# Reshaping a minibinder for Mediator subunit 22

The target, Mediator of RNA polymerase II transcription subunit 22 from Sarcoptiformes: MAHHHHHQHQSYDSFLTNYQHRLKSDINTIAENFAEIFRTVRIDDKIQYSKLDELSFEVNIRAANFIRACESLLKLIWEIKQYQTINDFPLINESITKKTEQNVRKSKEIDQTLVALRDEMTSELYDLEDEYYNSYIKYTI

The starting 63-residue minibinder: MSERDLSPSERRRYRAERRKQREILEAAFRIFDALVDLLFDDGGDEAIDDLLEILDEARAILA

Computed backbone of the complex, before any changes:
């Protein structure tokens, strides 16, 4: 199965190892900052007026960090799509093809993690809207 | 000090800032949702351009 190559086989391994680290870092940054913004926004009208500026500043910083992590993730997705296009070339030796297939499976697992995070965010926002609706009804009645 | 003890101008400011915070959270979700949709887009380049436009709009809100 494994063959020695004259080429820099380590460049493929280095790219894929770095990719997984970057992806995990971006996902963690996205999830962390979203959760902290959500905590601030959650229904509690008990935030004192004297704390309002501190919380608004924190939300802005968290959003900026979130956006930067999304931009990093976008670049990474684009790089993966370019890598997959190159590896569809017809002249691929057996070793490279097998390693590429393993890394595609790992990438799909990470893609499933991203979808699960979006589904969780959706659920949290739905609950938040429900809480605001109930609060609005109580106010108008 | 509770919301009921605030002056009318302080109440308006408080409500405006809380609404802005909610808008930021919703914008962050829209950005991430669009990013996840990109994972399933075979076209690639057009979806990327659309996401970059959304990110630019989000930055304008924060500025």
């Amino acid at each position: 199965m494994a063959h020695h190559h004259h080429h820099q086989h380590q460049s493929y391994d280095s790219f894929l190892t770095n990719y997984q680290h970057r992806l995990k870092s971006d996902i963690n940054t996205i999830a962390e900052n979203f959760a902290e913004i959500f905590r601030t926004v959650r229904i509690d009208d008990k935030i004192q007026y004297s704390k309002l500026d501190e919380l608004s500043f924190e939300v802005n910083i968290r959003a900026a960090n979130f956006i930067r992590a999304c931009e990093s993730l976008l670049k990474l997705i684009w790089e993966i799509k370019q890598y997959q296009t190159i590896n569809d070339f017809p002249l691929i030796n057996e070793s490279i093809t097998k390693k590429t297939e393993q890394n595609v499976r790992k990438s799909k697992e990470i893609d499933q993690t991203l979808v699960a995070l979006r589904d969780e965010m959706t659920s949290e926002l739905y609950d938040l809207e429900d809480e605001y609706y109930n609060s609005y009804i109580k106010y108008t009645i | 000090m509770s919301e009921r003890d605030l002056s009318p101008s302080e109440r308006r400011r408080y409500r405006a800032e809380r609404r802005k915070q909610r808008e930021i959270l919703e914008a962050a979700f829209r950005i991430f949702d669009a990013l996840v949709d990109l994972l399933f887009d075979d076209g690639g380049d057009e979806a990327i351009d659309d996401l970059l436009e959304i990110l630019d709009e989000a930055r304008a809100i924060l500025a």

The site is a long helical surface. The binder's first helix runs from a polar patch around target D53 and S56 across a hydrophobic stretch including F34, F38 and F66, and also meets target R118 to L125. Its second helix returns along target L74, E71 and A63. All structures and binding effects here are computed predictions, not measurements.

## Step 1: R22F and D33R

R22F with D33R leaves predicted binding about level, so neither is kept. Binder F22 retains target V41 and exchanges Y132 for I43 and M121. As the pose shifts, the charge reversal at binder 33 swaps a salt bridge with target R118 for one with D111, perhaps an even trade.

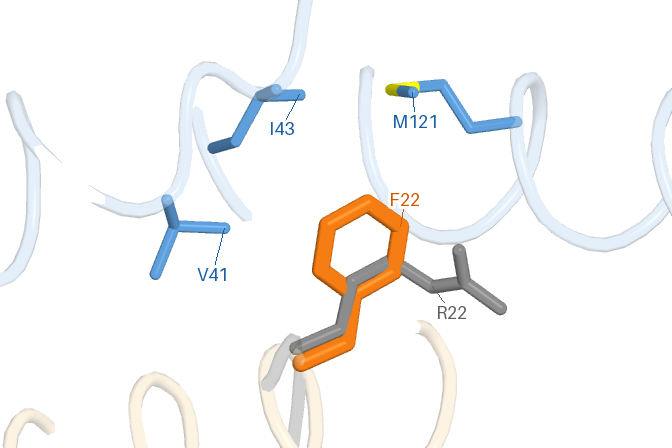
R22F beside target V41, I43 and M121, with the old side chain gray, the new one orange and target residues blue. These views use one predicted model apiece and draw its polar contacts as dashes; the description keeps to bonds found in a majority of the models.

## Step 2: Q21H and L55V

The modelled interaction hardly changes with Q21H and L55V, and the starting design stays. Histidine preserves the glutamine's hydrogen bond to target S56 and its packing against V59. The shorter valine only grazes target I67 and E71.

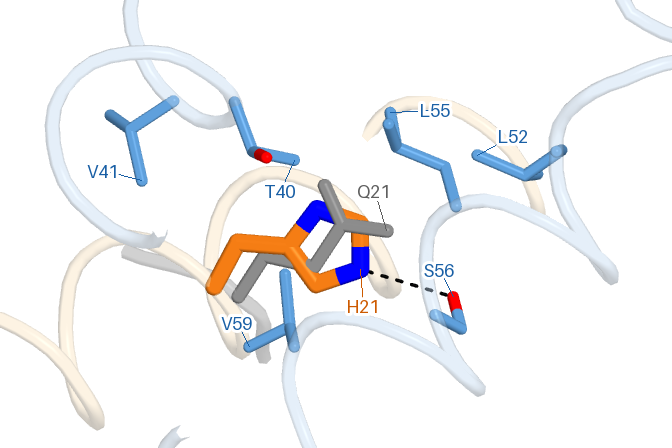
Q21H among target L55, S56 and V59.

## Step 3: R22Y, L25W and L51K

With R22Y, L25W and L51K, predicted binding is much weaker. The tyrosine still meets target V41, and the tryptophan keeps the leucine's hydrophobic partners while adding target M121, so lost contacts explain little. The large ring may crowd that patch, or the lysine's charge may sit poorly against target L74.

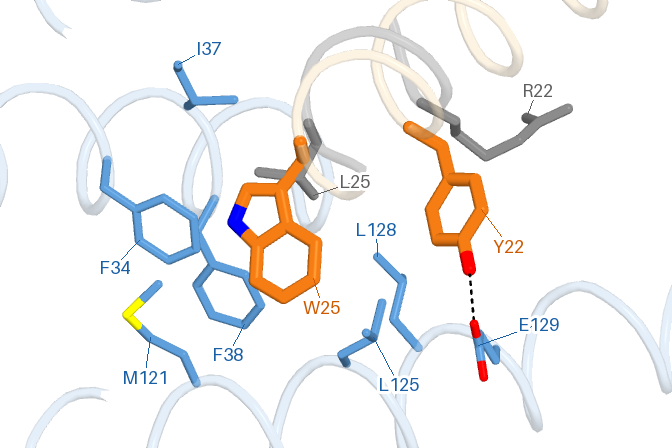
L25W and R22Y near target F34, F38, M121 and L125.

## Step 4: Y14W, F32L and R59N

Y14W, F32L and R59N together are expected to make little difference and are dropped. Binder W14 still covers target Y49 and L52, while N59 replaces a salt bridge to target E71 with a hydrogen bond. The smaller binder L32 gives up much of the phenylalanine's packing but reaches target F34.

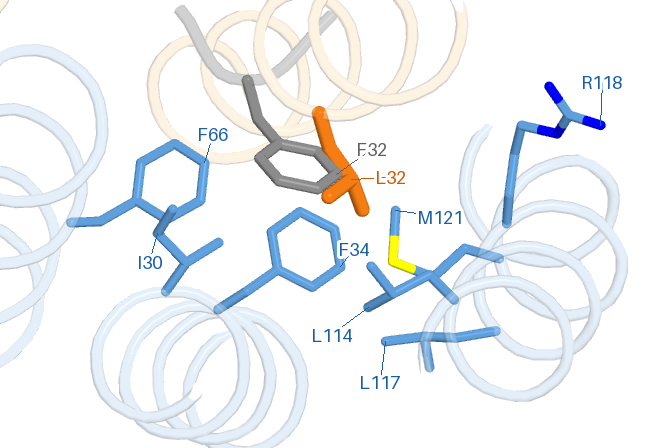
F32L with target I30, F34, L114 and M121.

## Step 5: R22F, F29R, I31V and I48M

With R22F, F29R, I31V and I48M, the modelled interaction gets stronger, giving a new best design so far. Binder F22 lies against target L125, and binder R29 leaves the phenylalanine's patch for target F34, despite the like charge of nearby R118. Valine keeps target F66 and C70.

Flexible binder M48 holds target L74 and trades W78 for I77, while binder D45 gains a salt bridge to target K81. Better seating of the second helix could contribute, though no single mutation can take the credit.

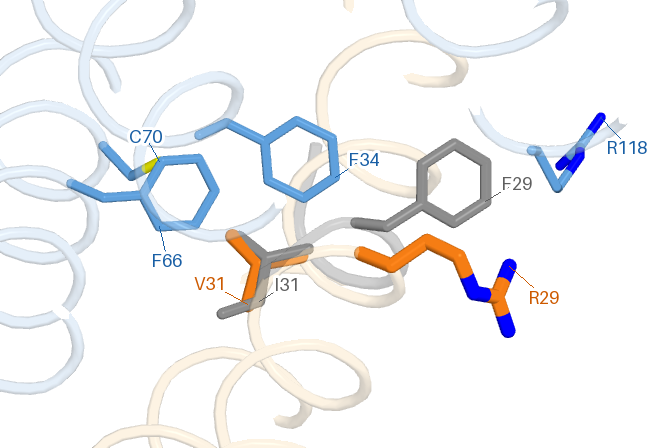
F29R and I31V beside target F34, F66, C70 and R118.

## Step 6: A28Y, G43D and A58R

A28Y, G43D and A58R are expected to hurt badly, and the binder can no longer be placed reliably. Beforehand, binder A28 nestles against target F34 and F66, where tyrosine may not fit. Binder G43 and A58 only brush target K81 and I67 respectively, although replacing a loop glycine could strain the turn.

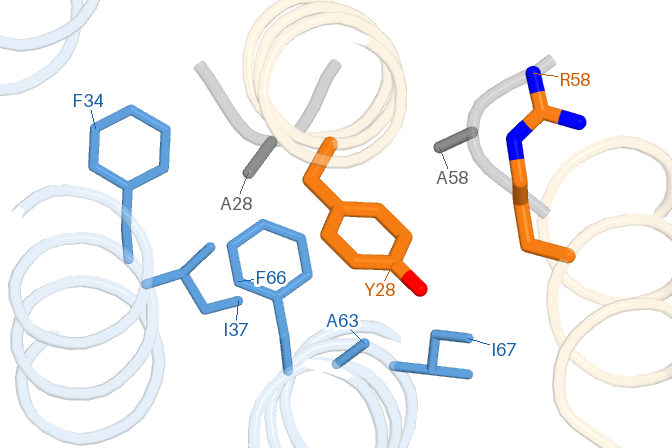
A28Y and A58R with target F34, F66 and I67.

## Step 7: R19K and L39I

Predicted binding is weaker with R19K and L39I. Both positions make only glancing contacts: binder 19 moves from target Y136 to Y132, and binder 39 from target I27 and V104 to D111 and L114. These changes do not explain the loss.

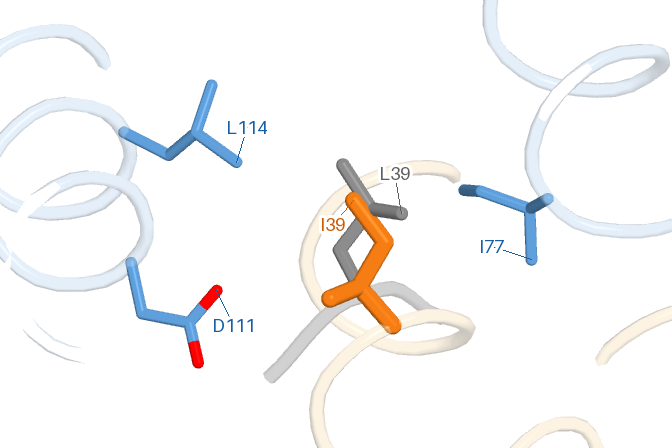
L39I near target I77, D111 and L114.

## Step 8: R18V and L35W

R18V and L35W make the modelled interaction far weaker, leaving no dependable pose. Binder R18 had hydrogen-bonded to the backbone of target V41 and paired with target D45, and a valine side chain can do neither. Tryptophan may also overfill the leucine's place between target I30 and L73.

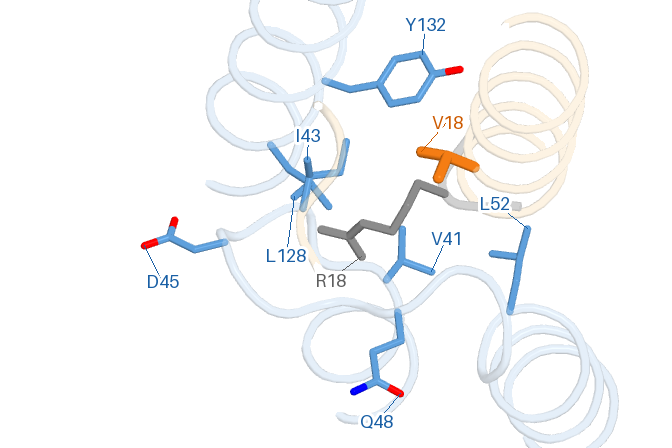
R18V beside target V41, D45 and Q48.

## Step 9: R19A and L25A

R19A and L25A are expected to help, and both are carried forward. Binder 19 loses a marginal contact with target Y136. Binder 25, previously packed against target I37, F38 and V41, now just skims I37 and V41. Trimming may let the helices settle, since binder R18 gains target L52 and binder M48 gains target W78.

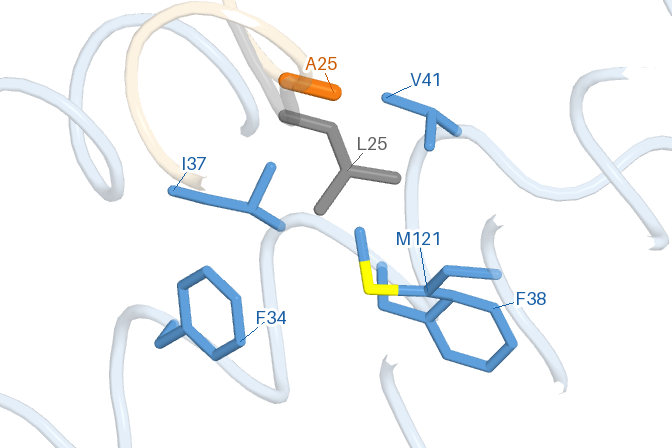
L25A facing target I37, F38 and V41.

## Step 10: E10L, F40Y, M48I and L62D

After E10L, F40Y, M48I and L62D, predicted binding is far weaker and the binder's placement is uncertain. All the replaced residues had packed against the target. L62D is a plausible culprit, putting a charge where leucine covered nonpolar target A63, A64 and I67, but its effect is not isolated.

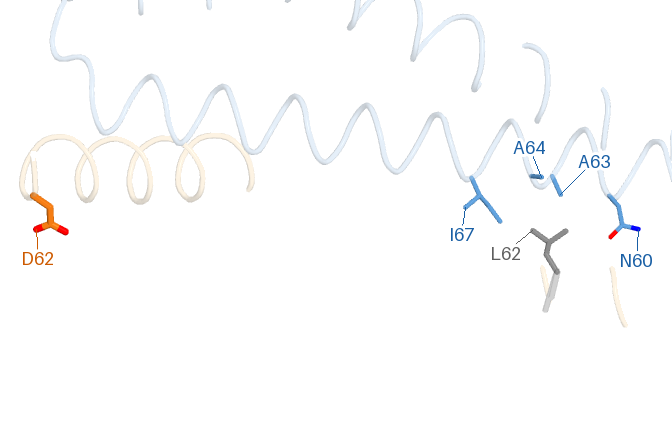
L62D, overlaid on the earlier pose, near target A63, A64 and I67.

## Step 11: S7P, F32L and L52A

S7P, F32L and L52A strengthen the modelled interaction, and this becomes the best design so far. Proline stays off the interface, binder L32 keeps target F34 but releases I30 and F66, and binder A52 scarcely reaches target L74.

The pose shifts, letting binder Y14 hydrogen-bond to target D45 while binder R18 forms a salt bridge with it. The benefit may lie in this repositioning, as F32L brought no net gain in step 4's combination.

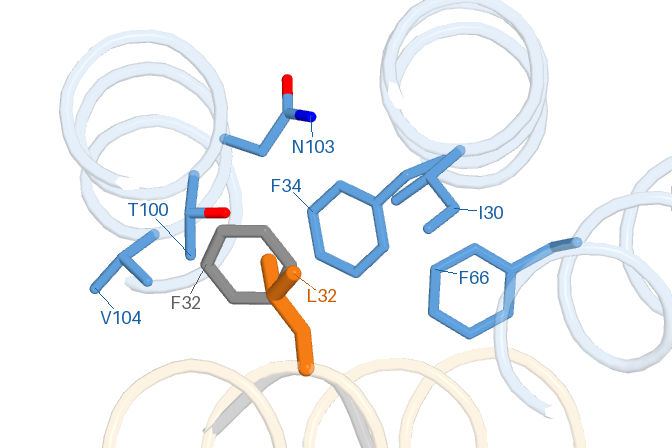
F32L with target I30, F34 and F66.

## Step 12: R11Y, E26L and L55V

Predicted binding weakens sharply with R11Y, E26L and L55V. The tyrosine finds no lasting partner, and the new leucine only brushes target L125. Binder 55 loses target I67 and C70 as the pose moves. Valine was tolerated in step 2, but the leucine it replaces now has more packing to lose.

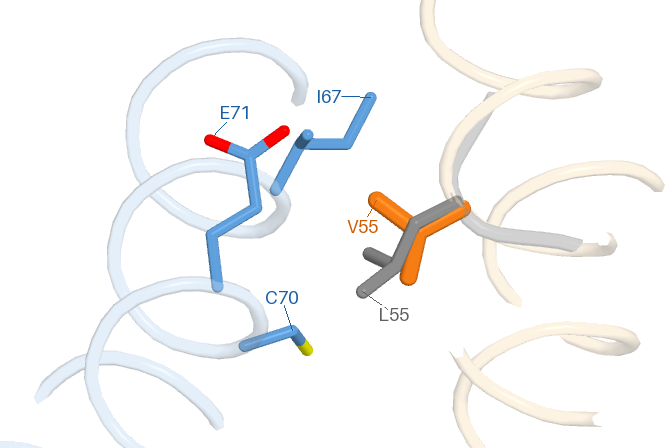
L55V beside target I67, C70 and E71.

## Step 13: F22Y, R29T and V36T

F22Y, R29T and V36T leave the modelled interaction essentially unchanged and are not adopted. Tyrosine covers target V41 as phenylalanine did, and the other two positions have little contact before or after. The salt bridge from binder D45 to target K81 disappears without evident cost.

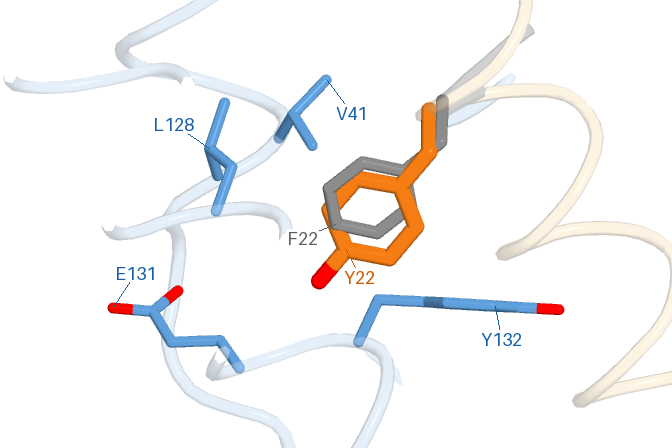
F22Y near target V41, L128 and Y132.

## Step 14: R15N, R18F and D42N

Together, R15N, R18F and D42N are expected to hurt greatly. Neither asparagine engages the target much. In a shifted pose, binder F18 lies on target L125 and L128, abandoning the arginine's bonds to V41 and D45, and binder Y14 also loses target D45. As in step 8, losing the arginine probably matters.

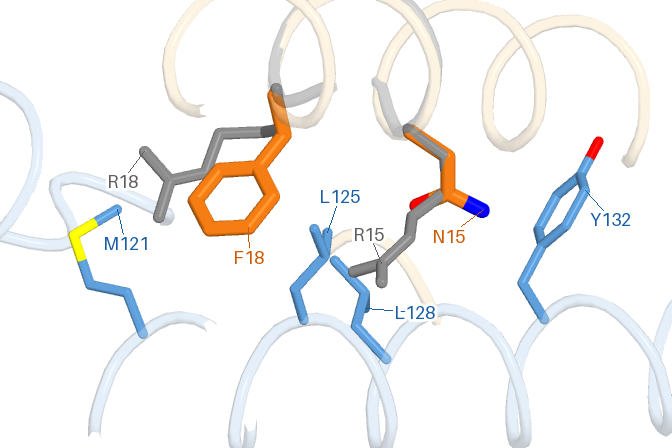
R18F and R15N with target L125, L128 and Y132.

## Step 15: R29W, F40Q and D45E

Predicted binding holds steady with R29W, F40Q and D45E, so the best design so far stands. Tryptophan picks up target M121 and L125, and glutamine meets target V115, while glutamate drops the bridge to target K81. These changes may cancel, or each may matter little.

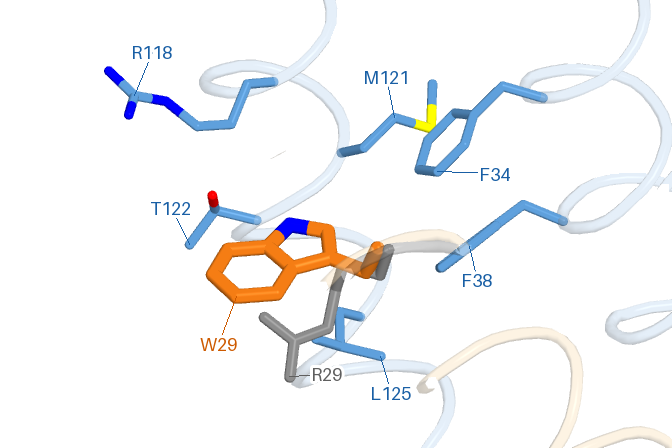
R29W among target F34, F38, M121 and L125.

## Step 16: E10Q, A28G and M48G

The modelled interaction gets much weaker with E10Q, A28G and M48G. Glutamine rests on target Y49, but the pose moves. Binder G28 retains little contact with target F34 and F66, and binder G48 surrenders target I77, W78 and K81, only grazing L74. The glycines probably cost both packing and helix stability.

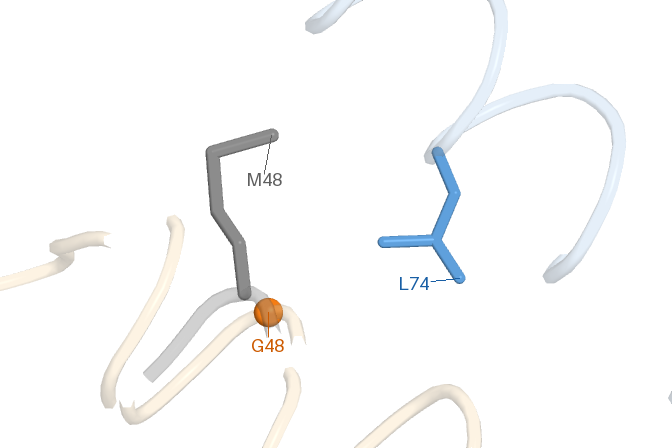
M48G opposite target L74.

## Step 17: F22R, A25L, R29F and V31I

Restoring starting residues through F22R, A25L, R29F and V31I has little predicted effect, and the reversions are not kept. Binder R22 releases target V41, which binder L25 now covers along with I37, F38 and L114, perhaps in compensation. Phenylalanine meets target D111, and isoleucine keeps target F66 and C70.

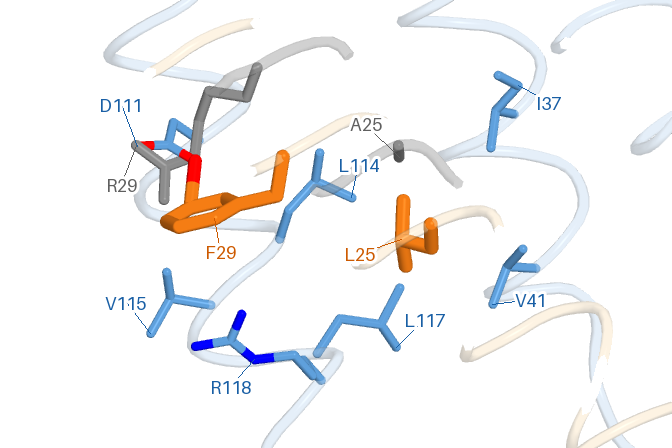
A25L and R29F near target I37, V41, D111 and L114.

## Step 18: R15F and F22I

R15F and F22I are expected to hurt. Previously free, binder 15 now contacts target E124, L125 and L128, while binder 22 leaves target V41 for R118 and M121. Binder A25 also loses target F38, suggesting that the new packing cannot make up for uncovering F38 and V41.

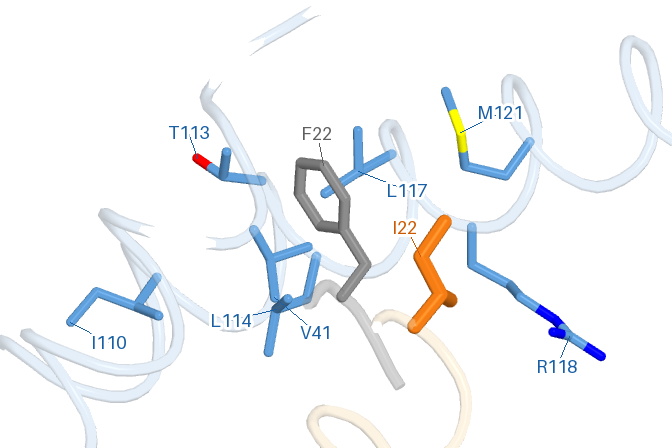
F22I with target V41, R118 and M121.

## Step 19: Q21H, I24V, V36N and A52L

With Q21H, I24V, V36N and A52L, predicted binding is much weaker. Valine retains target V59, asparagine skims target R118, and leucine regains target L74. Histidine bonds to target S56, as in step 2, but here sacrifices a hydrogen bond to Q48. The pose shifts and binder Y14 and R18 lose target D45, which may explain the drop.

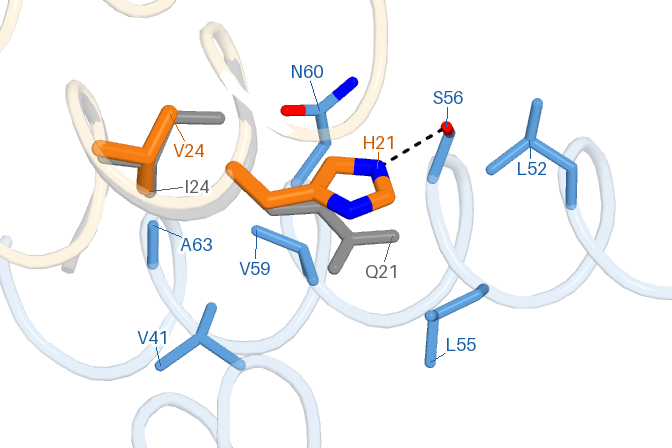
Q21H and I24V beside target L55, S56 and V59.

## The resulting design

The best design overall comes from step 11, and its predicted binding is far stronger than the starting design's. It carries S7P, R19A, R22F, L25A, F29R, I31V, F32L, I48M and L52A, with a confidently modelled interface.

Its sequence: MSERDLPPSERRRYRAERAKQFEIAEAARRVLDALVDLLFDDGGDEAMDDLAEILDEARAILA

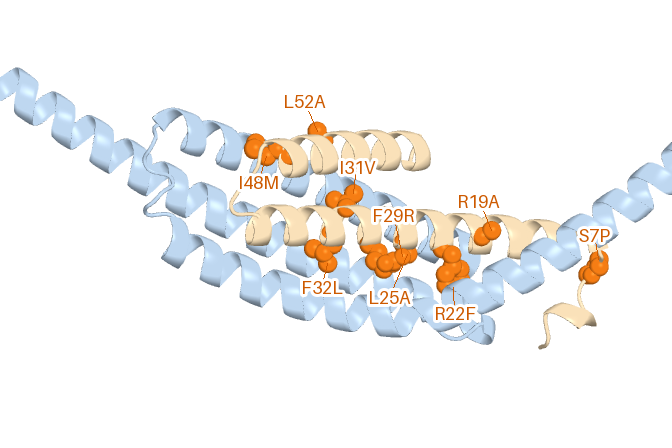
The whole final complex, with the target pale blue, the binder pale orange and mutated side chains as orange spheres.

## What this target wants

At the polar end, the predictions favor binder Y14, R18 and Q21, whose hydrogen-bonding and charged groups engage target D45, Q48 and S56. Along the middle they favor nonpolar cover for target F38 and V41 from binder 22 and 25, alanine at binder 28 against target F34 and F66, and moderately sized hydrophobic residues at binder 31, 32 and 35. On the second helix, hydrophobic binder M48, L51, L55 and L62 follow the target from W78 back to A63, with binder R59 pairing with target E71.

Because the mutations come in groups, the warnings are inferences. The predictions disfavor hydrophobic replacements for binder R18, bulky rings at 25, 28 or 35, glycine at helical contacts, and charges at 51 or 62. Extra packing around target M121 to L128 brings no consistent predicted benefit.